Designing a minibinder against the active-site face of a dienelactone hydrolase domain protein

The target is a dienelactone hydrolase domain-containing protein from Spirochaetota, and the site poses two chemical problems at once. One side is a helical surface where greasy side chains sit among charged ones, so a binder must bury oil without stranding charge. The other side is a set of loops around a polar pocket, where backbone groups, a histidine and a cysteine are exposed. Enzymes of this family typically use a cysteine, a histidine and an aspartate for catalysis. Everything below, structures and binding outcomes alike, was computed by models, and none of it was measured in a laboratory.

Target sequence: MEPGRTYVTYPGPGGVTLQGYLALPPGSGAHPAVLMIHEWWGLNRDITLLADALAKEGYLVLAPDGFRGSVATTPEQAMKQVTGTPREQIAADLDAALEFLRSHPLADPARVATVGFCFGGTQSMFQSTRQANLAATVIFYGGGPIQEASGLGSMGRSGPVLGIYGEQDSSIPVAQVRAFENALKSRGISSTITLYPGVGHAFVKSNTYRNGAAAEQAWRQMVAFLAGALKG

Starting binder sequence: MRRRRIRRVFEEERGGGKYRYIVRFYEEGDDEPVETLDFVFDDTPPAFRNEEDRRYFMIMLMQMMAEMEEELRRR

Computed backbone of the complex, before any changes:
């Protein structure tokens, strides 16, 4: 079965109908599953192509629509989406998406992960603080990494954490990344935090993840990490 | 191949019931911006309801600026 371009709907908080892009892995039976959270642009073709790429590795992938139908193509539109979406709404919507994914007939409910990029990296990190039963957490250059162990909540309780950052990312100082790493280790959380030299922010995209350079290395690191956590 | 060095200048204004953020991107050594972003918000957007929401907004804005820097460096 080829990964599809299937948009699905599911119940959200307060009776709202939410939507997302569901990419199907090849084969039958229950699969490990990944919630893949988009950048501040919204649920666009870039993220659906990455969802398809990960599904080909054997995962049921849901890319939820964090902005309830809004997709930006300019920085001004993107900032308007972010500022127009209350933090509590995005958190509740993403947790509803995770619930839908975990309960999906093709998902193994014990093997569910959250993965996010940029805006979505921050959201995957926050989701992991709220969700005690995530089998893995992958954060690609999420701003505002947690600086102290007291902020970690449930993160890492049921599975390891991977953080991927560009060493030259002007939005996320290396010291903040190291503080996050130290907080994780102080709680004994199984974690890997990798700073990629020579790259800045948002370096893993649908047009770079196979480029033979840092973006491809980071993508392959995530694939290997998920295989260890979800298939092994 | 030459990659241009990009610097940015950020300004914040409040007045007349508006919140305005201006980001100008320059090639190093140039006095004219190669890109200008102008964000105008009516009244108090949700990002200013409390300090936590404001901090979150600033994180997102800094990530936007960093992503635009990377895109401009590729041009």
């Amino acid at each position: 079965m080829e990964p599809g371009r299937t948009y699905v709907t599911y119940p959200g908080p307060g009776g709202v109908t939410l939507q997302g892009y569901l990419a199907l892995p090849p084969g039958s039976g229950a699969h490990p599953a990944v919630l893949m959270i988009h950048e501040w642009w919204g649920l666009n073709r870039d993220i659906t192509l990455l969802a398809d790429a990960l599904a080909k590795e054997g995962y049921l992938v849901l890319a939820p629509d964090g902005f309830r139908g809004s997709v930006a193509t300019t920085p001004e539109q993107a900032m308007k989406q972010v500022t127009g979406t209350p933090r509590e709404q995005i958190a509740a919507d993403l947790d509803a998406a995770l619930e839908f994914l975990r309960s999906h007939p093709l998902a193994d409910p014990a093997r569910v992960a959250t993965v996010g990029f940029c805006f979505g990296g921050t959201q995957s990190m926050f989701q992991s603080t709220r969700q005690a039963n995530l089998a893995a957490t992958v954060i690609f250059y999420g701003g505002g990494p947690i600086q102290e162990a007291s902020g970690l909540g449930s993160m890492g309780r049921s599975g390891p954490v991977l953080g991927i950052y560009g060493e030259q990312d002007s939005s996320i100082p290396v010291a903040q990344v190291r503080a996050f790493e130290n907080a994780l280790k102080s709680r004994g959380i199984s974690s890997t935090i990798t700073l990629y030299p020579g790259v800045g922010h948002a370096f893993v995209k649908s047009n770079t993840y196979r480029n033979g350079a840092a973006a491809e290395q980071a993508w392959r690191q995530m694939v290997a990490f998920l295989a260890g956590a979800l298939k092994g | 191949m030459r990659r241009r060095r990009i610097r940015r200048v950020f300004e914040e204004e409040r007045g007349g019931g508006k919140y305005r953020y201006i980001v100008r991107f320059y090639e190093e050594g140039d006095d004219e911006p190669v890109e200008t972003l102008d964000f105008v918000f009516d009244d108090t957007p949700p990002a200013f309801r409390n300090e936590e929401d404001r901090r979150y907004f600033m994180i997102m804005l800094m990530q936007m600026m960093a992503e635009m820097e990377e895109e401009l460096r590729r041009r």

In the starting model, the binder's strand residues Leu37, Phe39 and Phe41 covered target Pro75, Met79 and Thr83. Its long helix ran from target Arg87, paired with the binder's Glu52 and Asp53, across to the pocket, where the binder's Gln63, Ala66 and Glu67 sat. Each candidate below was compared with the working design, meaning the best design up to that point.

The first candidate carried arginine in place of Phe39, valine in place of Met64 and aspartate in place of Glu67. It was a poorer predicted binder, so the working design stayed as it was. Phe39 on the strand had covered target Pro75, Glu76 and Met79; Arg39 kept only Glu76. On the helix, Val64 traded target Pro75 for Met79 while staying on Trp40, and Asp67 kept a hydrogen bond to target Trp40 but lost the salt bridge to Lys205. Putting a charge where an aromatic ring had covered greasy residues probably hurt, though the three changes cannot be separated.

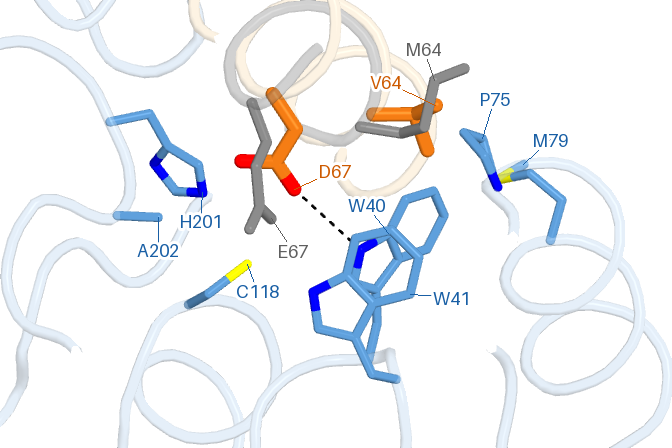
Close-up of aspartate in place of Glu67 and valine in place of Met64 (old side chains gray, new ones orange), with target residues including Trp40, Pro75, Met79 and Ala202 in blue. Each close-up shows one of several predicted models, with close polar atoms joined by dashes; the text counts only contacts that most of the models share.

Next came alanine in place of Arg49, leucine in place of Met60 and methionine in place of Gln63. No real change in binding was predicted, and none of the three was carried forward. Ala49, in a loop, gave up a salt bridge to target Glu88. Leu60 still covered target Val82 and Phe119 but lost Thr122. Met63 gave up side-chain hydrogen bonds to the backbone of target Tyr141 and Gly143, yet still lay against Cys118, Gly143, Ser171 and His201. Greasy contact may have made up for the lost polar ones.

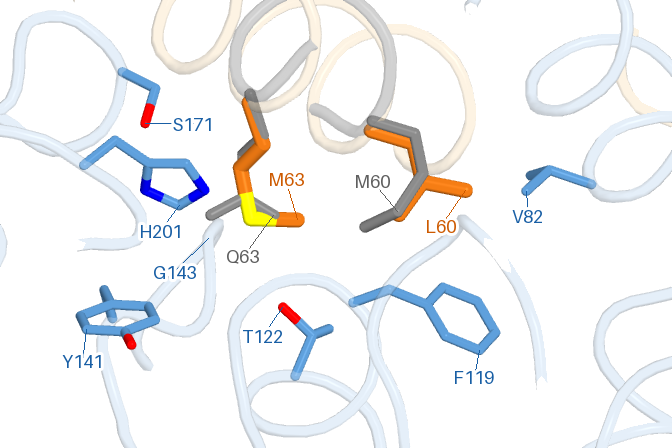
Close-up of methionine in place of Gln63 and leucine in place of Met60, with target residues including Val82, Phe119, Gly143 and His201.

Another candidate combined methionine in place of Leu37, asparagine in place of Gln63 and leucine in place of Glu67. This set is expected to hurt, and the working design was kept. Met37 still covered target Pro75. Asn63 bonded to target Ser171 but lost Gly143 and its backbone hydrogen bonds. Leu67 lay on target Trp40 and His201, without the salt bridge to Lys205. The shorter side chain at 63 probably reached less of the pocket, but its share of the loss is unknown.

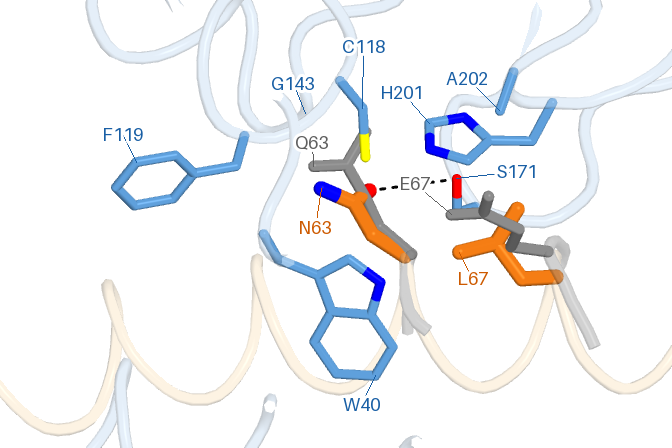
Close-up of asparagine in place of Gln63 and leucine in place of Glu67, with target residues including Trp40, Cys118, Ser171 and His201.

The following substitutions were tryptophan in place of Phe41, methionine in place of Gln63 and proline in place of Glu67. The prediction barely moved, and the working design did not change. Trp41 added target Met79 to the existing contact with Thr83, plus a hydrogen bond to Thr83. Met63 again settled among Cys118, Gly142, Gly143 and His201. Pro67 kept only His201, so the salt bridge to target Lys205 was lost without a net predicted cost; gains at the other two positions may have hidden one.

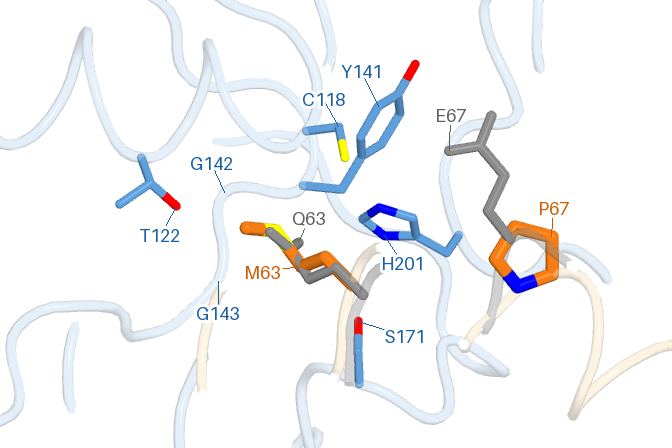
Close-up of methionine in place of Gln63 and proline in place of Glu67, with target residues including Cys118, Gly142, Gly143 and His201.

Tyrosine in place of Phe41, methionine in place of Ala47 and lysine in place of Gln63 were then tried together. The result was a much poorer predicted binder, and all three were dropped. Before the change, Phe41 and Ala47 both touched target Thr83, and Gln63 sat in the pocket. Afterwards the model could not place the binder with confidence, so there are no reliable new contacts to explain the drop or to divide the blame.

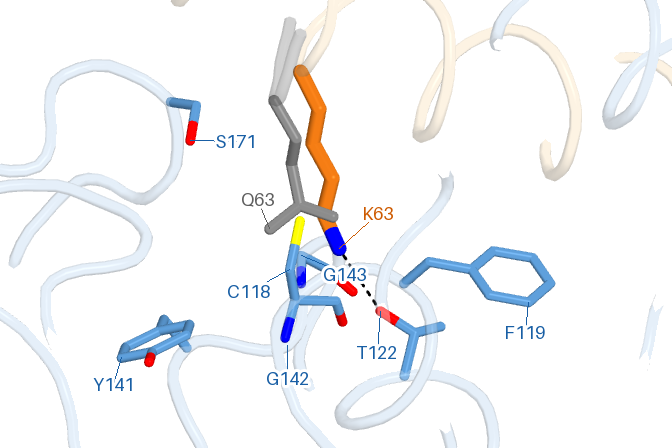
Close-up of lysine in place of Gln63, with target residues including Cys118, Tyr141, Gly143 and Ser171.

The next candidate had alanine in place of Phe41, arginine in place of Asp53 and methionine in place of Phe57. It was predicted to bind less well, and the working design stood. Ala41 lost the contact with target Thr83, and Met57 kept Thr83 but let go of Met79. Asp53 had paired with target Arg87; Arg53 paired with target Glu88 instead, and the binder's Arg49 lost its own bond to that glutamate. Reversing the charge beside Arg87 probably contributed.

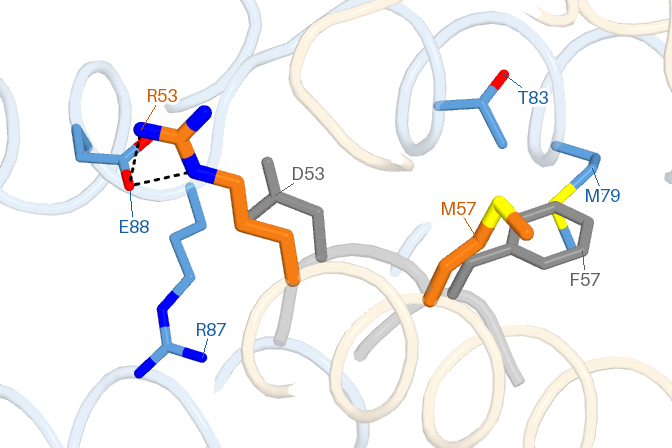
Close-up of methionine in place of Phe57 and arginine in place of Asp53, with target Met79, Thr83, Arg87 and Glu88.

Methionine in place of Gln63, proline in place of Ala66 and aspartate in place of Glu70 made up another candidate. It came out level with the working design, which was retained. Met63 kept target Cys118, Gly143 and His201, and Pro66 kept Ser171 and His201. Glu70 had only grazed target Gly200 and His201, and the shorter Asp70 had no steady contact. So little contact was at stake at position 70 that its loss may simply not have mattered.

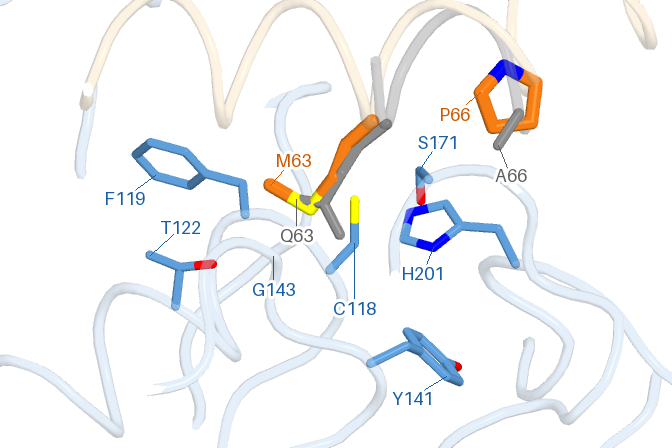
Close-up of methionine in place of Gln63 and proline in place of Ala66, with target residues including Cys118, Gly143, Ser171 and His201.

Tyrosine in place of Phe41, valine in place of Leu61 and aspartate in place of Glu67 came next. Together they are expected to hurt, and none was adopted. Tyr41 gained target Lys80 and a hydrogen bond to Thr83, while Val61 still touched Met79. Asp67 kept its bond to target Trp40 but again lost Lys205 and Ala202. Its shorter reach is a plausible contributor, although Pro67 had lost the same salt bridge without a net penalty.

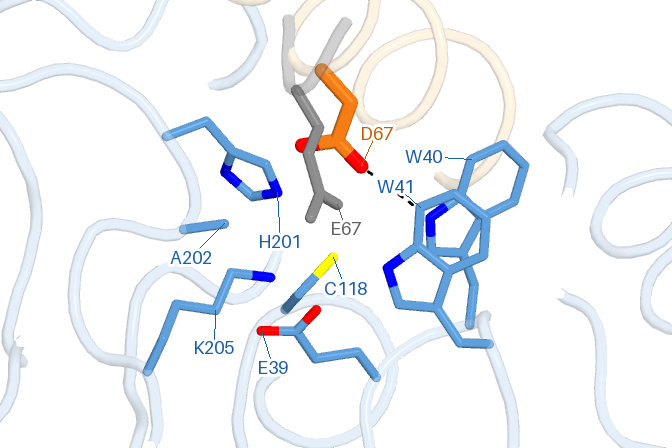
Close-up of aspartate in place of Glu67, with target residues including Glu39, Trp40, Ala202 and Lys205.

A further candidate carried alanine in place of Phe41, methionine in place of Gln63 and glutamine in place of Glu70. Its predicted binding was essentially unchanged, so the working design remained. Ala41 lost target Thr83, and the neighboring Phe39 lost Pro75 and Glu76. Met63 covered Cys118, Gly142, Gly143, Ser171 and His201, while the side chain of Gln70 bonded to the backbone of target His201. These pocket contacts may have balanced the losses on the strand.

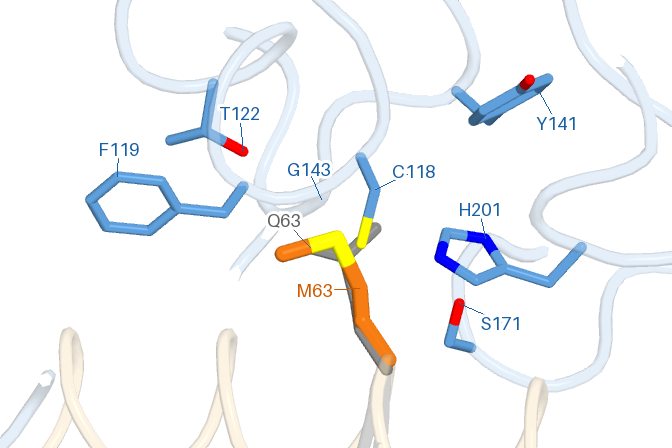
Close-up of methionine in place of Gln63, with target residues including Cys118, Gly143, Ser171 and His201.

Phenylalanine in place of Arg8, methionine in place of Gln63 and glutamine in place of Met64 were the next set. This was a better predicted binder, and all three substitutions were carried into the working design. Phe8, on the first strand, replaced a hydrogen bond to target Ser170 with a faint touch. Met63 lay on Cys118, Gly142, Gly143 and His201. Gln64 kept target Trp40 but lost Pro75. Met63 had brought no net gain in earlier sets, so the improvement probably needed Phe8, Gln64 or the combination; the contacts do not say which.

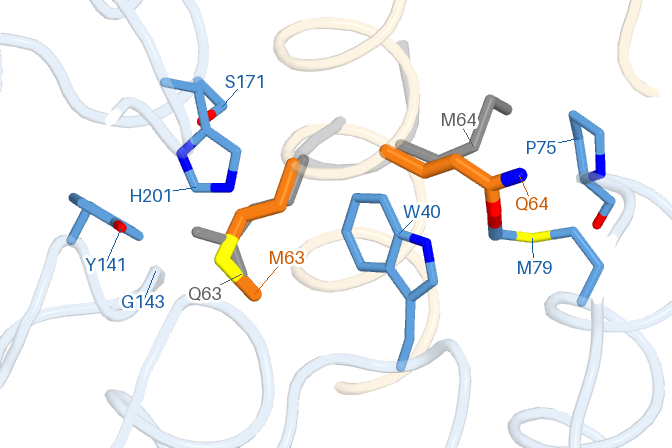
Close-up of methionine in place of Gln63 and glutamine in place of Met64, with target residues including Trp40, Pro75, Gly143 and His201.

On that new background came leucine in place of Glu28, glutamate in place of Asp30 and alanine in place of Pro45. The set is expected to help, and all three joined the working design. Positions 28 and 30 lie in a loop with no steady target contact before or after, and Ala45 touched target Thr83 just as Pro45 had. Elsewhere, Leu37 regained Pro75, and the side chains of Glu70 and Arg73 bonded to the backbone of target Gly200 and Gln168. Why these changes would produce those gains is not clear from the contacts.

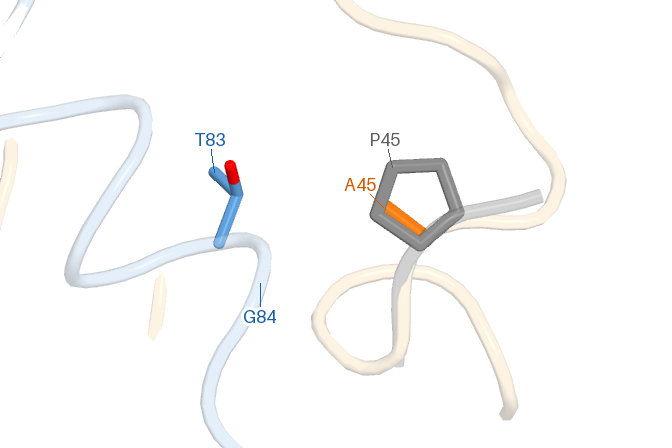
Close-up of alanine in place of Pro45, with target Thr83 and Gly84.

The next candidate put tyrosine in place of Met63, tryptophan in place of Glu67 and glutamine in place of Glu70. It was a far poorer predicted binder, and the working design was kept. Tyr63 actually gained hydrogen bonds, to target Thr122 and to the backbone of Cys118 and Gly143. Trp67 moved onto target Trp41 and Pro75, losing the salt bridge to Lys205, and the binder's Arg3 lost its bonds to Gln168 and Gly198. Two bulky rings may have been hard to fit here, but the contacts alone do not account for so large a drop.

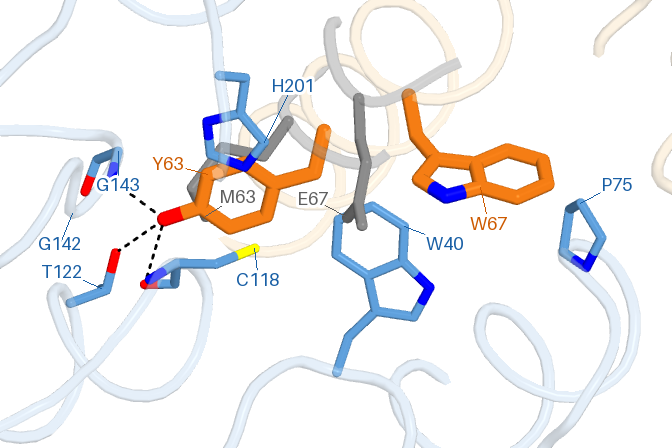
Close-up of tyrosine in place of Met63 and tryptophan in place of Glu67, with target residues including Trp40, Pro75, Thr122 and His201.

Glutamine in place of Phe8, asparagine in place of Ala47 and leucine in place of Glu70 followed. Predicted binding fell sharply, and the substitutions were discarded. In the working design, Ala47 met target Thr83 through a backbone-to-backbone hydrogen bond and close contact, and Glu70 bonded to the backbone of Gly200. The model found no trustworthy placement for the new binder, so the cause cannot be read from contacts or assigned to one position.

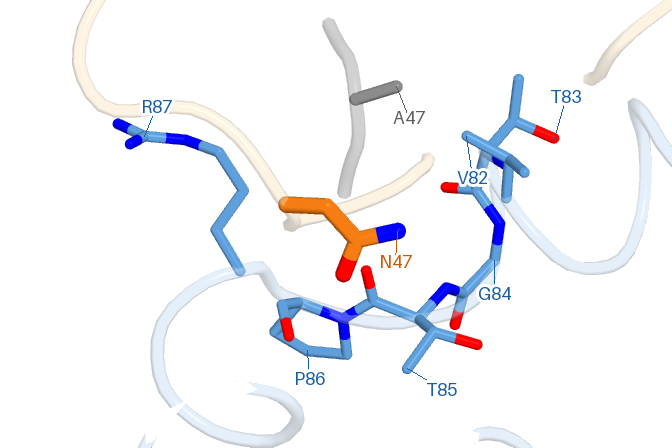
Close-up of asparagine in place of Ala47, laid onto the earlier design's pose, with target residues including Val82, Thr83, Gly84 and Arg87.

Then came valine in place of Glu52, valine in place of Ala66 and lysine in place of Glu70. This was a poorer predicted binder, and the working design was unchanged. Val52 merely brushed target Arg87, where Glu52 had formed a salt bridge. Val66 kept Ser171 but lost His201, and Lys70 bonded to the backbone of target His201 and Ala202 instead of Gly200. Losing the negative charge opposite Arg87 is a likely contributor, though not an isolated one.

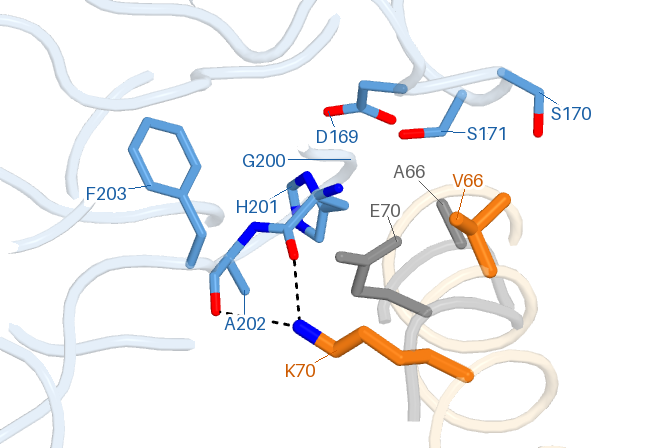
Close-up of valine in place of Ala66 and lysine in place of Glu70, with target residues including Ser171, Gly200, His201 and Ala202.

One more candidate held isoleucine in place of Phe48, aspartate in place of Leu61 and lysine in place of Glu67. It is expected to hurt badly, and nothing from it was kept. Ile48 lost target Thr83, and Asp61 set a charge against greasy Met79, a probable liability. Lys67 formed a salt bridge with target Glu39 but sat close to the like-charged Lys205, reversing the arrangement Glu67 had.

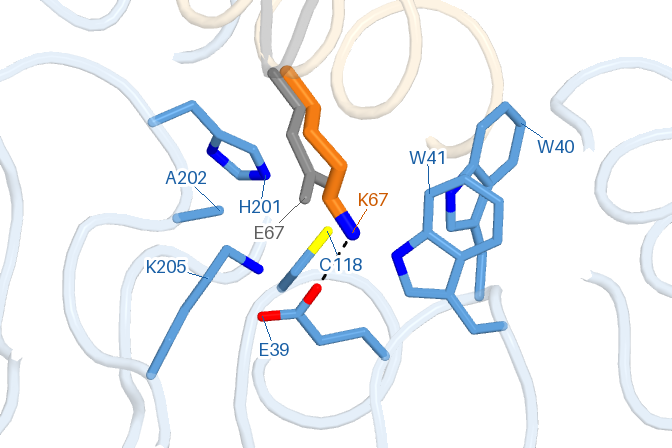
Close-up of lysine in place of Glu67, with target residues including Glu39, Trp40, Ala202 and Lys205.

The best design was therefore the one with Phe8, Leu28, Glu30, Ala45, Met63 and Gln64, and it is predicted to bind far better than the start.

Final binder sequence: MRRRRIRFVFEEERGGGKYRYIVRFYELGEDEPVETLDFVFDDTAPAFRNEEDRRYFMIMLMMQMAEMEEELRRR

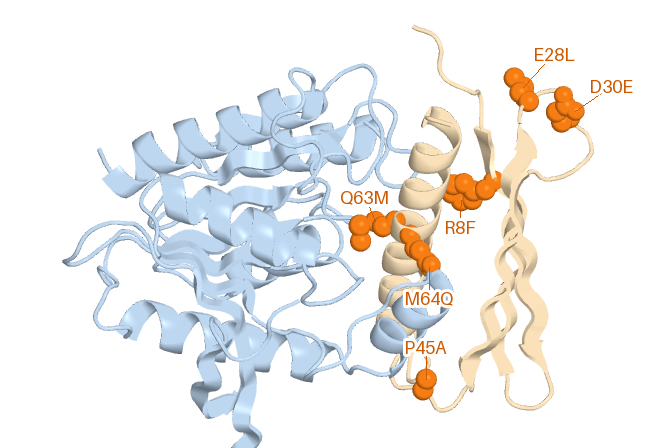
The whole final complex, with the target in pale blue, the binder in pale orange, and the side chains that differ from the start as orange spheres.

What does this target want from a binder? On the helical side, the predictions favor greasy side chains over target Pro75, Met79, Val82, Thr83 and Phe119, supplied by the binder's Leu37, Phe39, Phe57, Met60 and Leu61. Leucine at 60 looked tolerable, while sets that put a charge at 39 or 61 fared worse. Position 41 is less clear: tryptophan or alanine could appear without a net loss, but alanine also appeared in a poorer set, as tyrosine did twice. Near target Arg87, acids at 52 and 53 look worth keeping, since both sets that removed one were poorer.

At the pocket, position 63 suits methionine, which rests on target Cys118, Gly143 and His201; sets with asparagine, lysine or tyrosine there all did worse. Glutamate at 67 can serve both target Trp40 and Lys205, and of its replacements only proline avoided a predicted loss. Position 66 has little need of bulk: alanine worked, proline was tolerated, and valine came in a poorer set. Position 70 accepted aspartate or glutamine in neutral sets, whereas leucine and lysine came only in poorer ones. Glutamine at 64 and phenylalanine at 8 arrived with a gain, but neither was tested alone. The main things to avoid are charge against the greasy helix, lost acids opposite Arg87, and large changes at Ala47, though every one of these lessons comes from substitutions made in groups.